Designing a nanobody against a sulfurtransferase

The target is a sulfurtransferase from Gammaproteobacteria, or possibly one domain of it: MIIPASDLITAAKSNCDCLDHVQAKLFFDRNEDTIVIDVREPKEAESSKLKESVNIPRGLLEMKIMDICDKHDAPILVHCKTGGRASLSANTLQIMGYSNVHVIVADYDDLKMTFG

The binder starts as this nanobody: QVQLVESGGGLVQAGGSLRLSCAASGSIEVILKSGWYRQAPGKERELVAAIGRRGRTDYADSVKGRFTISRDNAKNTVYLQMNSLKPEDTAVYYCNFDLIIRRGPLPLRGDYWGKGTPVTVSS

Co-folded model of the target and the binder:
């Protein structure tokens, strides 16, 4: 039996702190050291990115995250286009030992309007 | 490739003022923190002032009330307004940026330092 991607994403979301775009902006504004990670593919980020976000494609996240964020309790916001890839990424970061990871579950267009 | 350009140093009489600036250029994605350090002859480099991403400032006790750090995010530039200068402020002043840059398809975080700008405060 093959587990559908939607089931995997649902499980991932249940294991992490999920924020909508308004909640994410409030978190960002209250936590000066927040690193905003965009796990979309490079071409998505090239066409449009959030101000002050950093693109690390999901497929490279584990290999590159330590180059950006080497403290286990650093506040991290993870986003993608809708939240699916971000949820899977957050679970991997939690397995690696990052204790302060939050997932943005929102359409990118709403997120772009809120974050600029 | 990150380039830092410092300016504004020089010779000034005690009680005078100087304004230092430091502009960062290159493939900068995020400025996490910026600031100024100084090193007097025979002494260790010390923090003078720092400014965080949301504008929170931190000052060495010896400069509080006399120095003001500020920034212009559109120009990736940090400033240090130095008032009521004392001979003890004589040092080489270094700007410092904690940056995330884009190297090809991937980001890289690093600490970047200016070459230093001398400030001499005469009696």
């Amino acid at each position: 039996m093959i587990i559908p991607a939607s089931d995997l994403i649902t499980a991932a979301k249940s294991n992490c702190d999920c924020l909508d775009h308004v909640q994410a902006k409030l978190f960002f504004d209250r936590n000066e050291d927040t690193i905003v990670i965009d796990v979309r593919e490079p071409k998505e980020a090239e066409s449009s990115k959030l101000k002050e976000s950093v693109n690390i494609p999901r497929g490279l996240l584990e290999m590159k995250i330590m180059d950006i964020c080497d403290k286990h309790d650093a506040p991290i916001l993870v986003h993608c286009k809708t939240g699916g890839r971000a949820s899977l990424s957050a679970n991997t970061l939690q397995i690696m030992g990052y204790s302060n990871v939050h997932v943005i579950v929102a359409d990118y267009d709403d997120l772009k309007m809120t974050f600029g | 490739q990150v380039q830092l350009v410092e300016s504004g140093g020089g010779l000034v009489q005690a009680g005078g003022s100087l304004r230092l600036s430091c502009a960062a250029s290159g493939s900068i994605e995020v400025i996490l923190k910026s600031g100024w350090y100084r090193q007097a002859p025979g002494k260790e480099r010390e923090l003078v002032a720092a400014i965080g991403r949301r504008g929170r400032t931190d000052y060495a006790d010896s400069v509080k009330g006399r120095f003001t750090i500020s920034r212009d995010n559109a120009k990736n530039t940090v400033y240090l307004q130095m008032n009521s200068l004392k001979p003890e402020d004589t040092a080489v002043y270094y700007c410092n940026f904690d940056l995330i840059i884009r190297r090809g398809p991937l980001p890289l975080r690093g600490d970047y330092w200016g070459k230093g700008t001398p400030v001499t405060v005469s009696s």

Residues are numbered sequentially along each chain, not by an antibody scheme. All the structures and binding effects here are predicted by computation, and none has been measured.

The target's site has a hydrophobic patch, made of Ile35, Val54, Ile56, Leu60 and Ile68, along with Phe28 and the charged Glu32, Lys49, Glu52, Lys64 and Asp67. The nanobody's CDR3 loop covers most of the patch, CDR2 sits by Phe28 and Glu32, and CDR1 reaches Ile35 and Glu52. Each variant is made from, and compared with, the best design so far, called the template.

Q: What happens when CDR3 of the starting design receives L106E+R109L?

A: The modelled interaction gets much weaker. Binder Leu106 rests against target Leu60 and Lys64, while binder Arg109 lies against target Ile68 and hydrogen-bonds to its backbone. The variant has no reliable bound structure, so we can only infer the cause: glutamate puts a charge into a nonpolar contact, and a leucine side chain cannot donate a hydrogen bond.

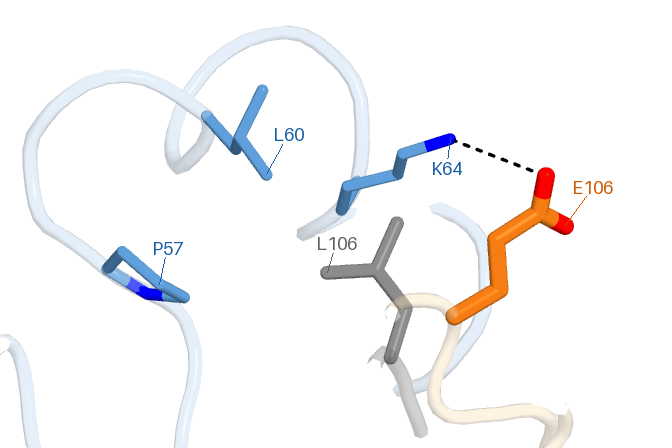
L106E beside target Pro57, Leu60 and Lys64, with the old side chain gray, the new one orange and the target's residues blue. Throughout, dashed lines are the polar contacts of just the one model drawn; some don't hold up in repeat predictions, and the text doesn't count them.

Q: How does R53K+R109Y fare, with one mutation in CDR2 and one in CDR3?

A: It brings a large predicted loss, and its placement on the target is uncertain. In the template, binder Arg53 touches target Phe28, forms a salt bridge with Glu52 and hydrogen-bonds to the backbones of Thr34 and Glu52. Lysine keeps the charge but lacks the broad guanidinium group that can serve several partners at once. Removing binder Arg109 could matter as much.

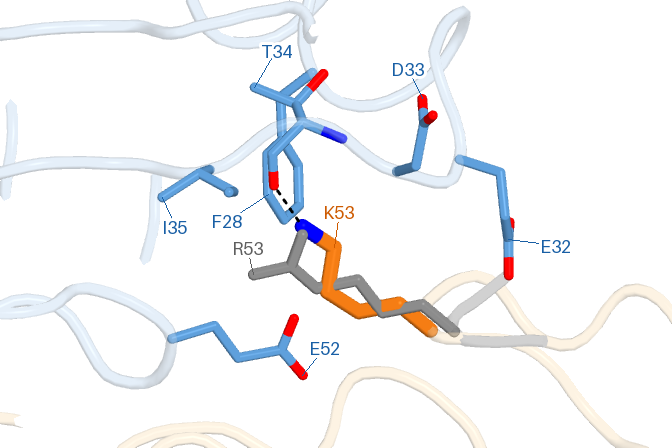
R53K among target Phe28, Glu32, Thr34 and Glu52.

Q: Suppose two neighbours in CDR3 become rings, in L108H+R109F?

A: Predicted binding falls steeply, leaving no trustworthy pose. Binder Leu108 normally leans on target Asp67, which histidine might in principle suit. Phenylalanine, however, has no side-chain donor for the backbone of target Ile68. Either mutation could be responsible.

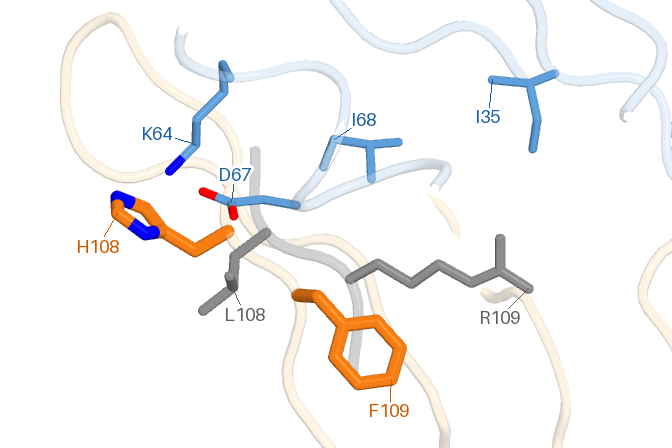
L108H+R109F near target Lys64, Asp67 and Ile68.

Q: What do asparagines in CDR1 and CDR2 do, in L32N+R53N?

A: They weaken the modelled interaction. Binder residue 32 lets go of target Ile35, and binder Asn53 keeps only a main-chain hydrogen bond to target Glu32. Elsewhere, binder Val30 leaves target Glu52, while binder Glu29 picks up target Lys49, Val54 and the backbone of Asn55. These additions apparently do not repay what the longer leucine and arginine supply.

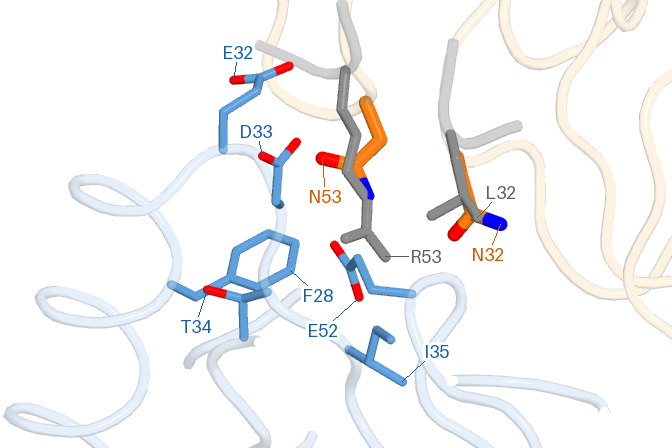
L32N+R53N with target Phe28, Glu32, Ile35 and Glu52.

Q: How does CDR1 respond to E29F+V30Y?

A: The predicted loss is large. In the template, binder Glu29 only grazes target Lys49, Ser53 and Val54, and binder Val30 sits against target Glu52. Two adjacent aromatic rings may be too bulky here, but there is no dependable model of the complex to confirm it.

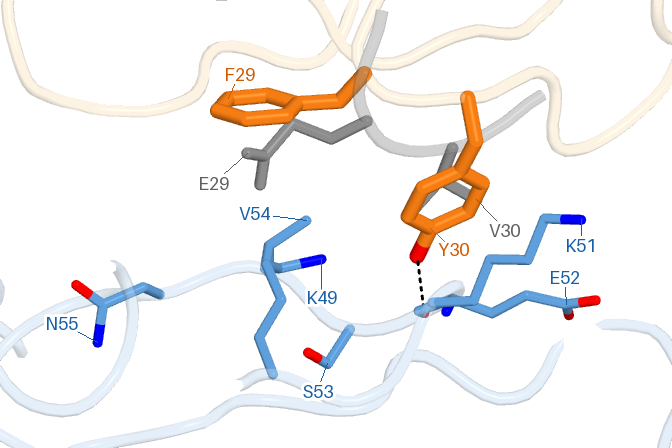
E29F+V30Y alongside target Lys49, Glu52, Ser53 and Val54.

Q: Back in CDR3, what would you expect from P107Y+R109L?

A: The modelled interaction is far weaker, and no clear binding arrangement emerges. Binder Pro107 nestles among target Val54, Ile56 and Ile68. Proline is compact and restrains the backbone, so tyrosine could both crowd the patch and loosen the loop. With binder Arg109 also gone, the effects cannot be separated.

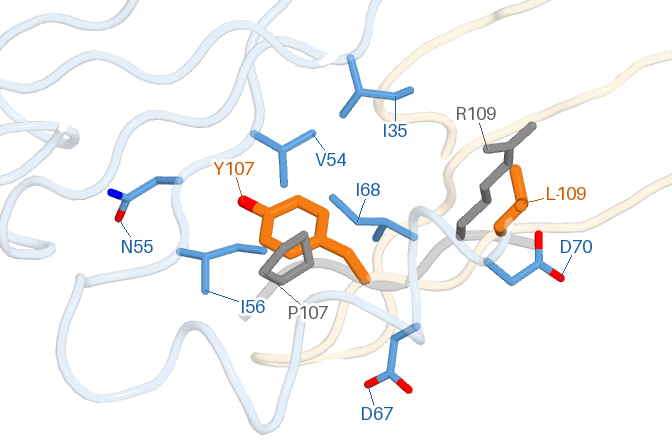
P107Y+R109L by target Val54, Ile56 and Ile68.

Q: And if that tyrosine has a different partner, in I100L+P107Y?

A: Again the predicted loss is large and the pose unresolved, although binder Arg109 is present. Binder Ile100, also in CDR3, contacts target Val54 and Ile68, and leucine keeps its hydrophobicity while moving the branch point. Suspicion falls on the shared tyrosine, but leucine's shape may contribute.

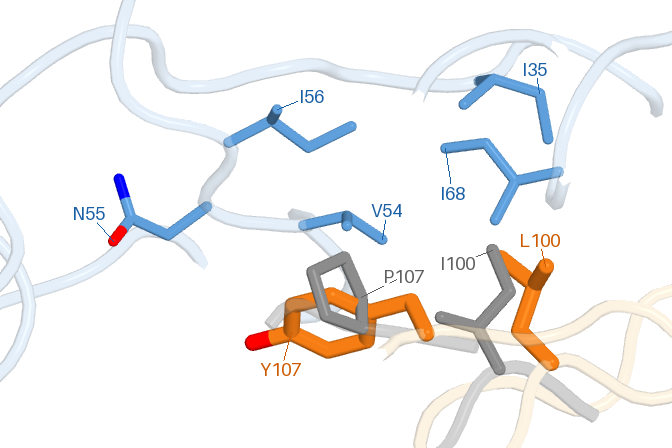
I100L+P107Y with target Ile35, Val54, Ile56 and Ile68.

Q: What about tyrosines in CDR1 and CDR2, through E29Y+R56Y?

A: The modelled interaction gets weaker. Binder Tyr29 settles against target Lys49 and Val54, and binder Tyr56 against target Glu32, where the old residues make only glancing contact. The added packing does not explain the result. Perhaps the old charges help at a distance, glutamate near lysine and arginine near glutamate.

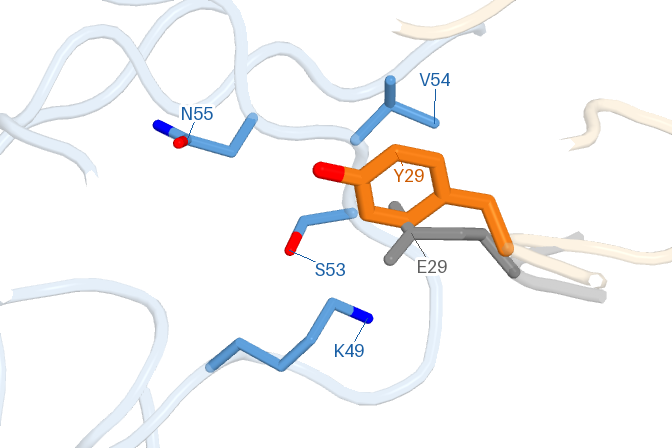
E29Y next to target Lys49, Ser53, Val54 and Asn55.

Q: Shrink one leucine and enlarge another, as in L32A+L106F, and what follows?

A: Predicted binding is essentially unchanged, and the template stays. Binder Ala32 no longer holds contact with target Ile35, while binder Phe106 meets target Leu60 and Lys64 as leucine does. The contact at position 32 may be dispensable and position 106 tolerant of another hydrophobic residue, or a gain and a loss may cancel.

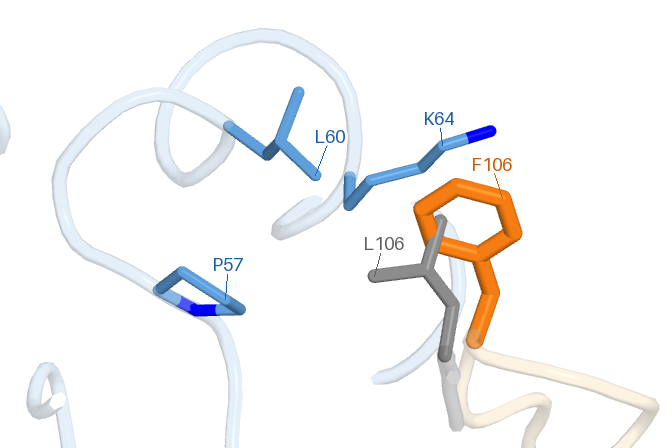
L106F beside target Pro57, Leu60 and Lys64.

Q: Where does V30L+P107L, with two new leucines, leave us?

A: With a predicted loss. Binder Leu30 retains the contact with target Glu52, but binder Leu107 merely skims the patch that proline occupies. Binder Ile100 also parts from target Val54, and binder Leu106 from target Leu60 and Lys64, though binder Pro105 gains a main-chain hydrogen bond to that lysine. Such widespread change suggests that proline organizes the loop.

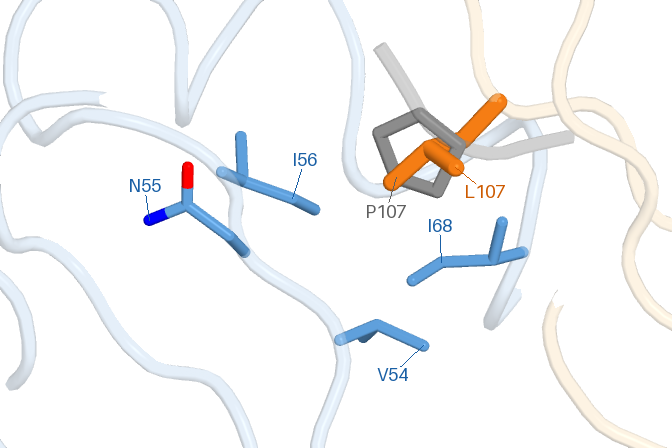
P107L near target Val54, Asn55, Ile56 and Ile68.

Q: What is the effect of P107S+R109Y, which puts a small residue at position 107?

A: The modelled interaction weakens sharply, and the nanobody cannot be placed with confidence. Serine is unlikely to crowd target Val54, Ile56 and Ile68, but it lacks proline's rigidity and nonpolar surface. Binder Arg109 and its hold on target Ile68 are removed too, so the blame may be shared.

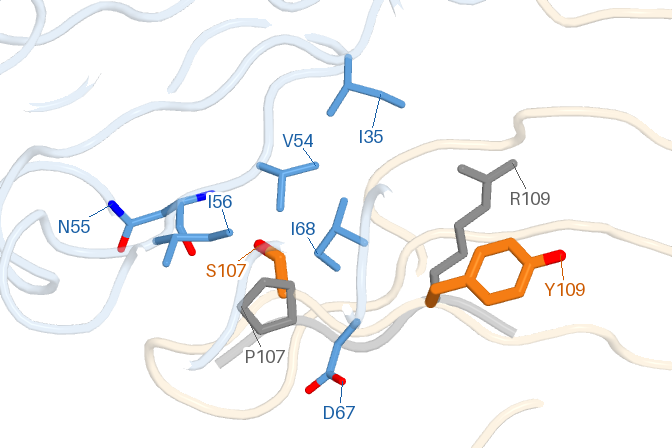
P107S+R109Y laid onto the template's pose, with target Val54, Ile56, Asp67 and Ile68.

Q: How does E29D+R103G compare, with shorter residues in CDR1 and CDR3?

A: It gives a predicted gain and becomes the template. Binder Asp29 forms a salt bridge with target Lys49, which glutamate only brushes, perhaps because the shorter chain positions its carboxylate better. Binder residue 103 has no lasting target contact before or after, though glycine could alter how CDR3 bends.

Binder Pro107 now also touches target Lys64 and hydrogen-bonds to it through the main chain, and binder Arg54 bonds to the backbone of target Phe28. Meanwhile binder Leu32 leaves target Ile35, and binder Arg53 loses its bond to the backbone of target Glu52. The salt bridge is an appealing explanation, but neither mutation is tested alone.

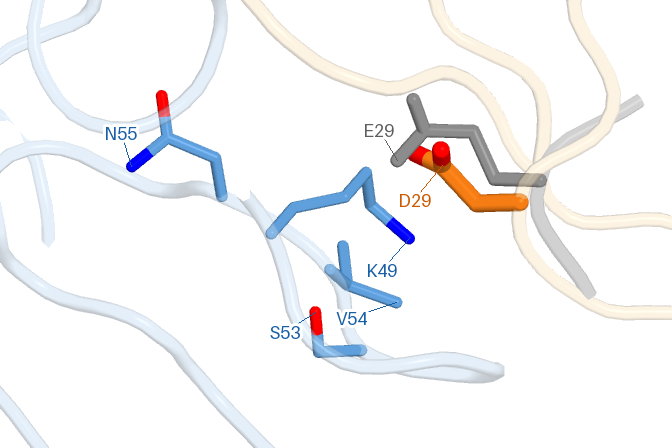
E29D with target Lys49, Ser53, Val54 and Asn55.

Q: On this template, what comes of R102G+P107M in CDR3?

A: A large predicted loss, without a credible bound pose. Binder Arg102 has only a marginal contact with target Lys49, whereas binder Pro107 engages target Val54, Ile56, Lys64 and Ile68. Adding glycine and removing proline both free the backbone, which may cost the loop its shape even though methionine is hydrophobic.

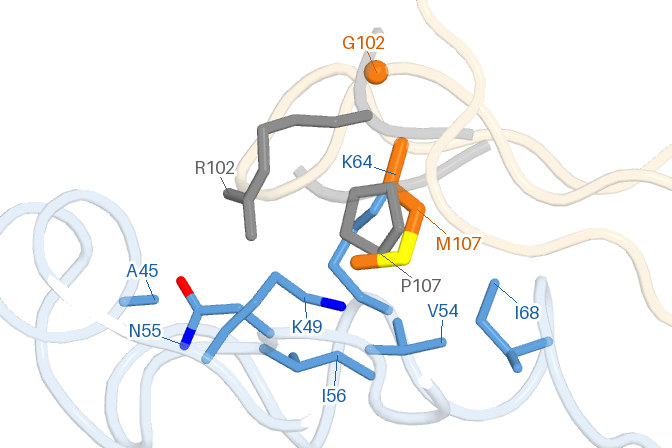
R102G+P107M among target Lys49, Val54, Ile56, Lys64 and Ile68.

Q: What if CDR2 and CDR3 take R54V+I101E?

A: The modelled interaction gets stronger, and both mutations join the template. Binder Arg54 touches target Glu32 and bonds to the backbone of Phe28. Its replacement, valine, fits against target Asp29 and Glu32, with a main-chain hydrogen bond to the latter. Binder Arg53 takes over the bond to target Phe28, giving up its bond to Thr34 and its salt bridge with Glu52. Binder Leu32 regains target Ile35, and binder Asp29 now touches target Val54.

Valine may let CDR2 seat more snugly. Binder residue 101 makes no persistent contact in either form, but its new charge could act indirectly, so the credit belongs to the pair.

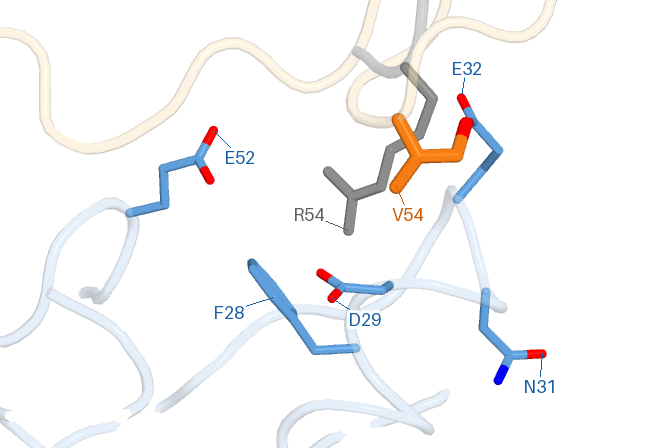
R54V beside target Phe28, Asp29, Asn31 and Glu32.

Q: What happens when two charges become glutamines, in D29Q+R56Q?

A: Predicted binding drops a long way, and the complex is too uncertain to interpret. In the template, binder Asp29 pairs with target Lys49, and binder Arg56 lies against target Glu32. Glutamine can hydrogen-bond but cannot complement either charge, a plausible cause that also fits the earlier tyrosines at these positions.

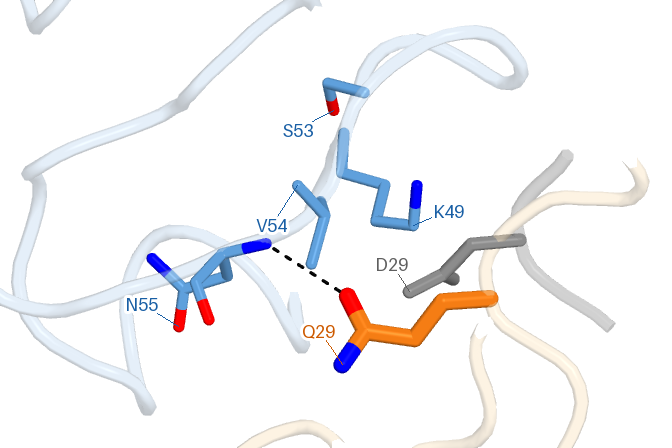
D29Q near target Lys49, Ser53, Val54 and Asn55.

Q: And what of D29E+I100L, which preserves each residue's chemical class?

A: The modelled interaction gets much weaker. Binder Glu29 loses the salt bridge to target Lys49 and hardly reaches target Val54. Binder Leu100 keeps target Val54 and Ile68 but drops Ile35. Farther off, binder Arg53 trades its bonds to the backbones of target Phe28, Asn31 and Glu32 for a bond to Thr34, and binder Val54 gains contact with target Phe28. Length and branching appear to matter, though we cannot apportion the effect.

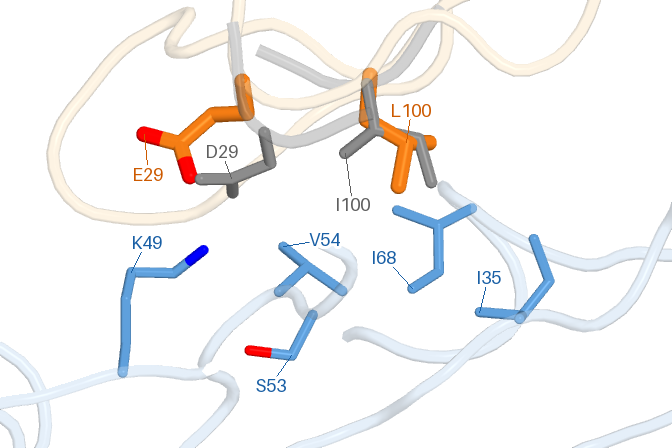
D29E+I100L with target Ile35, Lys49, Val54 and Ile68.

The best design overall carries E29D+R54V+I101E+R103G, a large predicted gain over the start: QVQLVESGGGLVQAGGSLRLSCAASGSIDVILKSGWYRQAPGKERELVAAIGRVGRTDYADSVKGRFTISRDNAKNTVYLQMNSLKPEDTAVYYCNFDLIERGGPLPLRGDYWGKGTPVTVSS

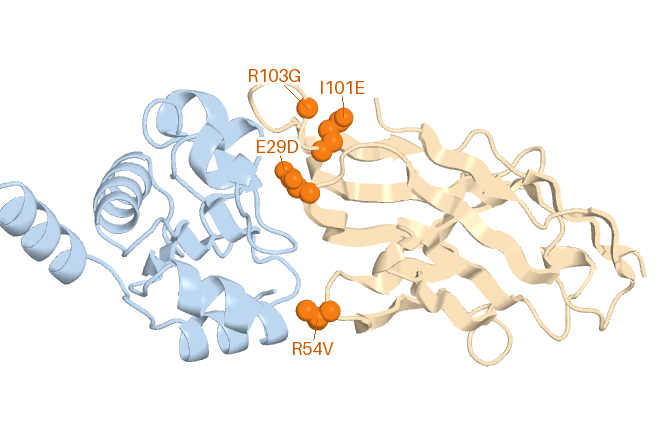
The whole final complex, with the target pale blue, the binder pale orange and the side chains that differ from the start as orange spheres.

The final interface is modelled with confidence. Over the target's hydrophobic patch, the predictions favor a nonpolar CDR3 surface of a particular shape: binder Ile100 on target Ile35, Val54 and Ile68, binder Pro107 on target Val54, Ile56, Lys64 and Ile68, and leucine or perhaps phenylalanine at binder position 106 against target Leu60 and Lys64. Binder Arg109 adds a hydrogen bond to the backbone of target Ile68.

Around the patch, they favor a short acid at binder position 29 facing target Lys49, and binder Arg53 bonding to the target backbone at Phe28, Asn31 and Glu32. Binder Val54, Gly55 and Arg56 gather around target Glu32. Binder Glu101 and Gly103 accompany the predicted gains without any steady contact of their own.

The predictions argue against replacing binder Pro107, Arg109 or Arg53, putting leucine at position 100, enlarging Val30, or neutralizing positions 29 and 56 together. Each warning rests on paired mutations, and those for Pro107 and Arg109 have the broadest support, since a predicted loss follows every replacement tried at either position.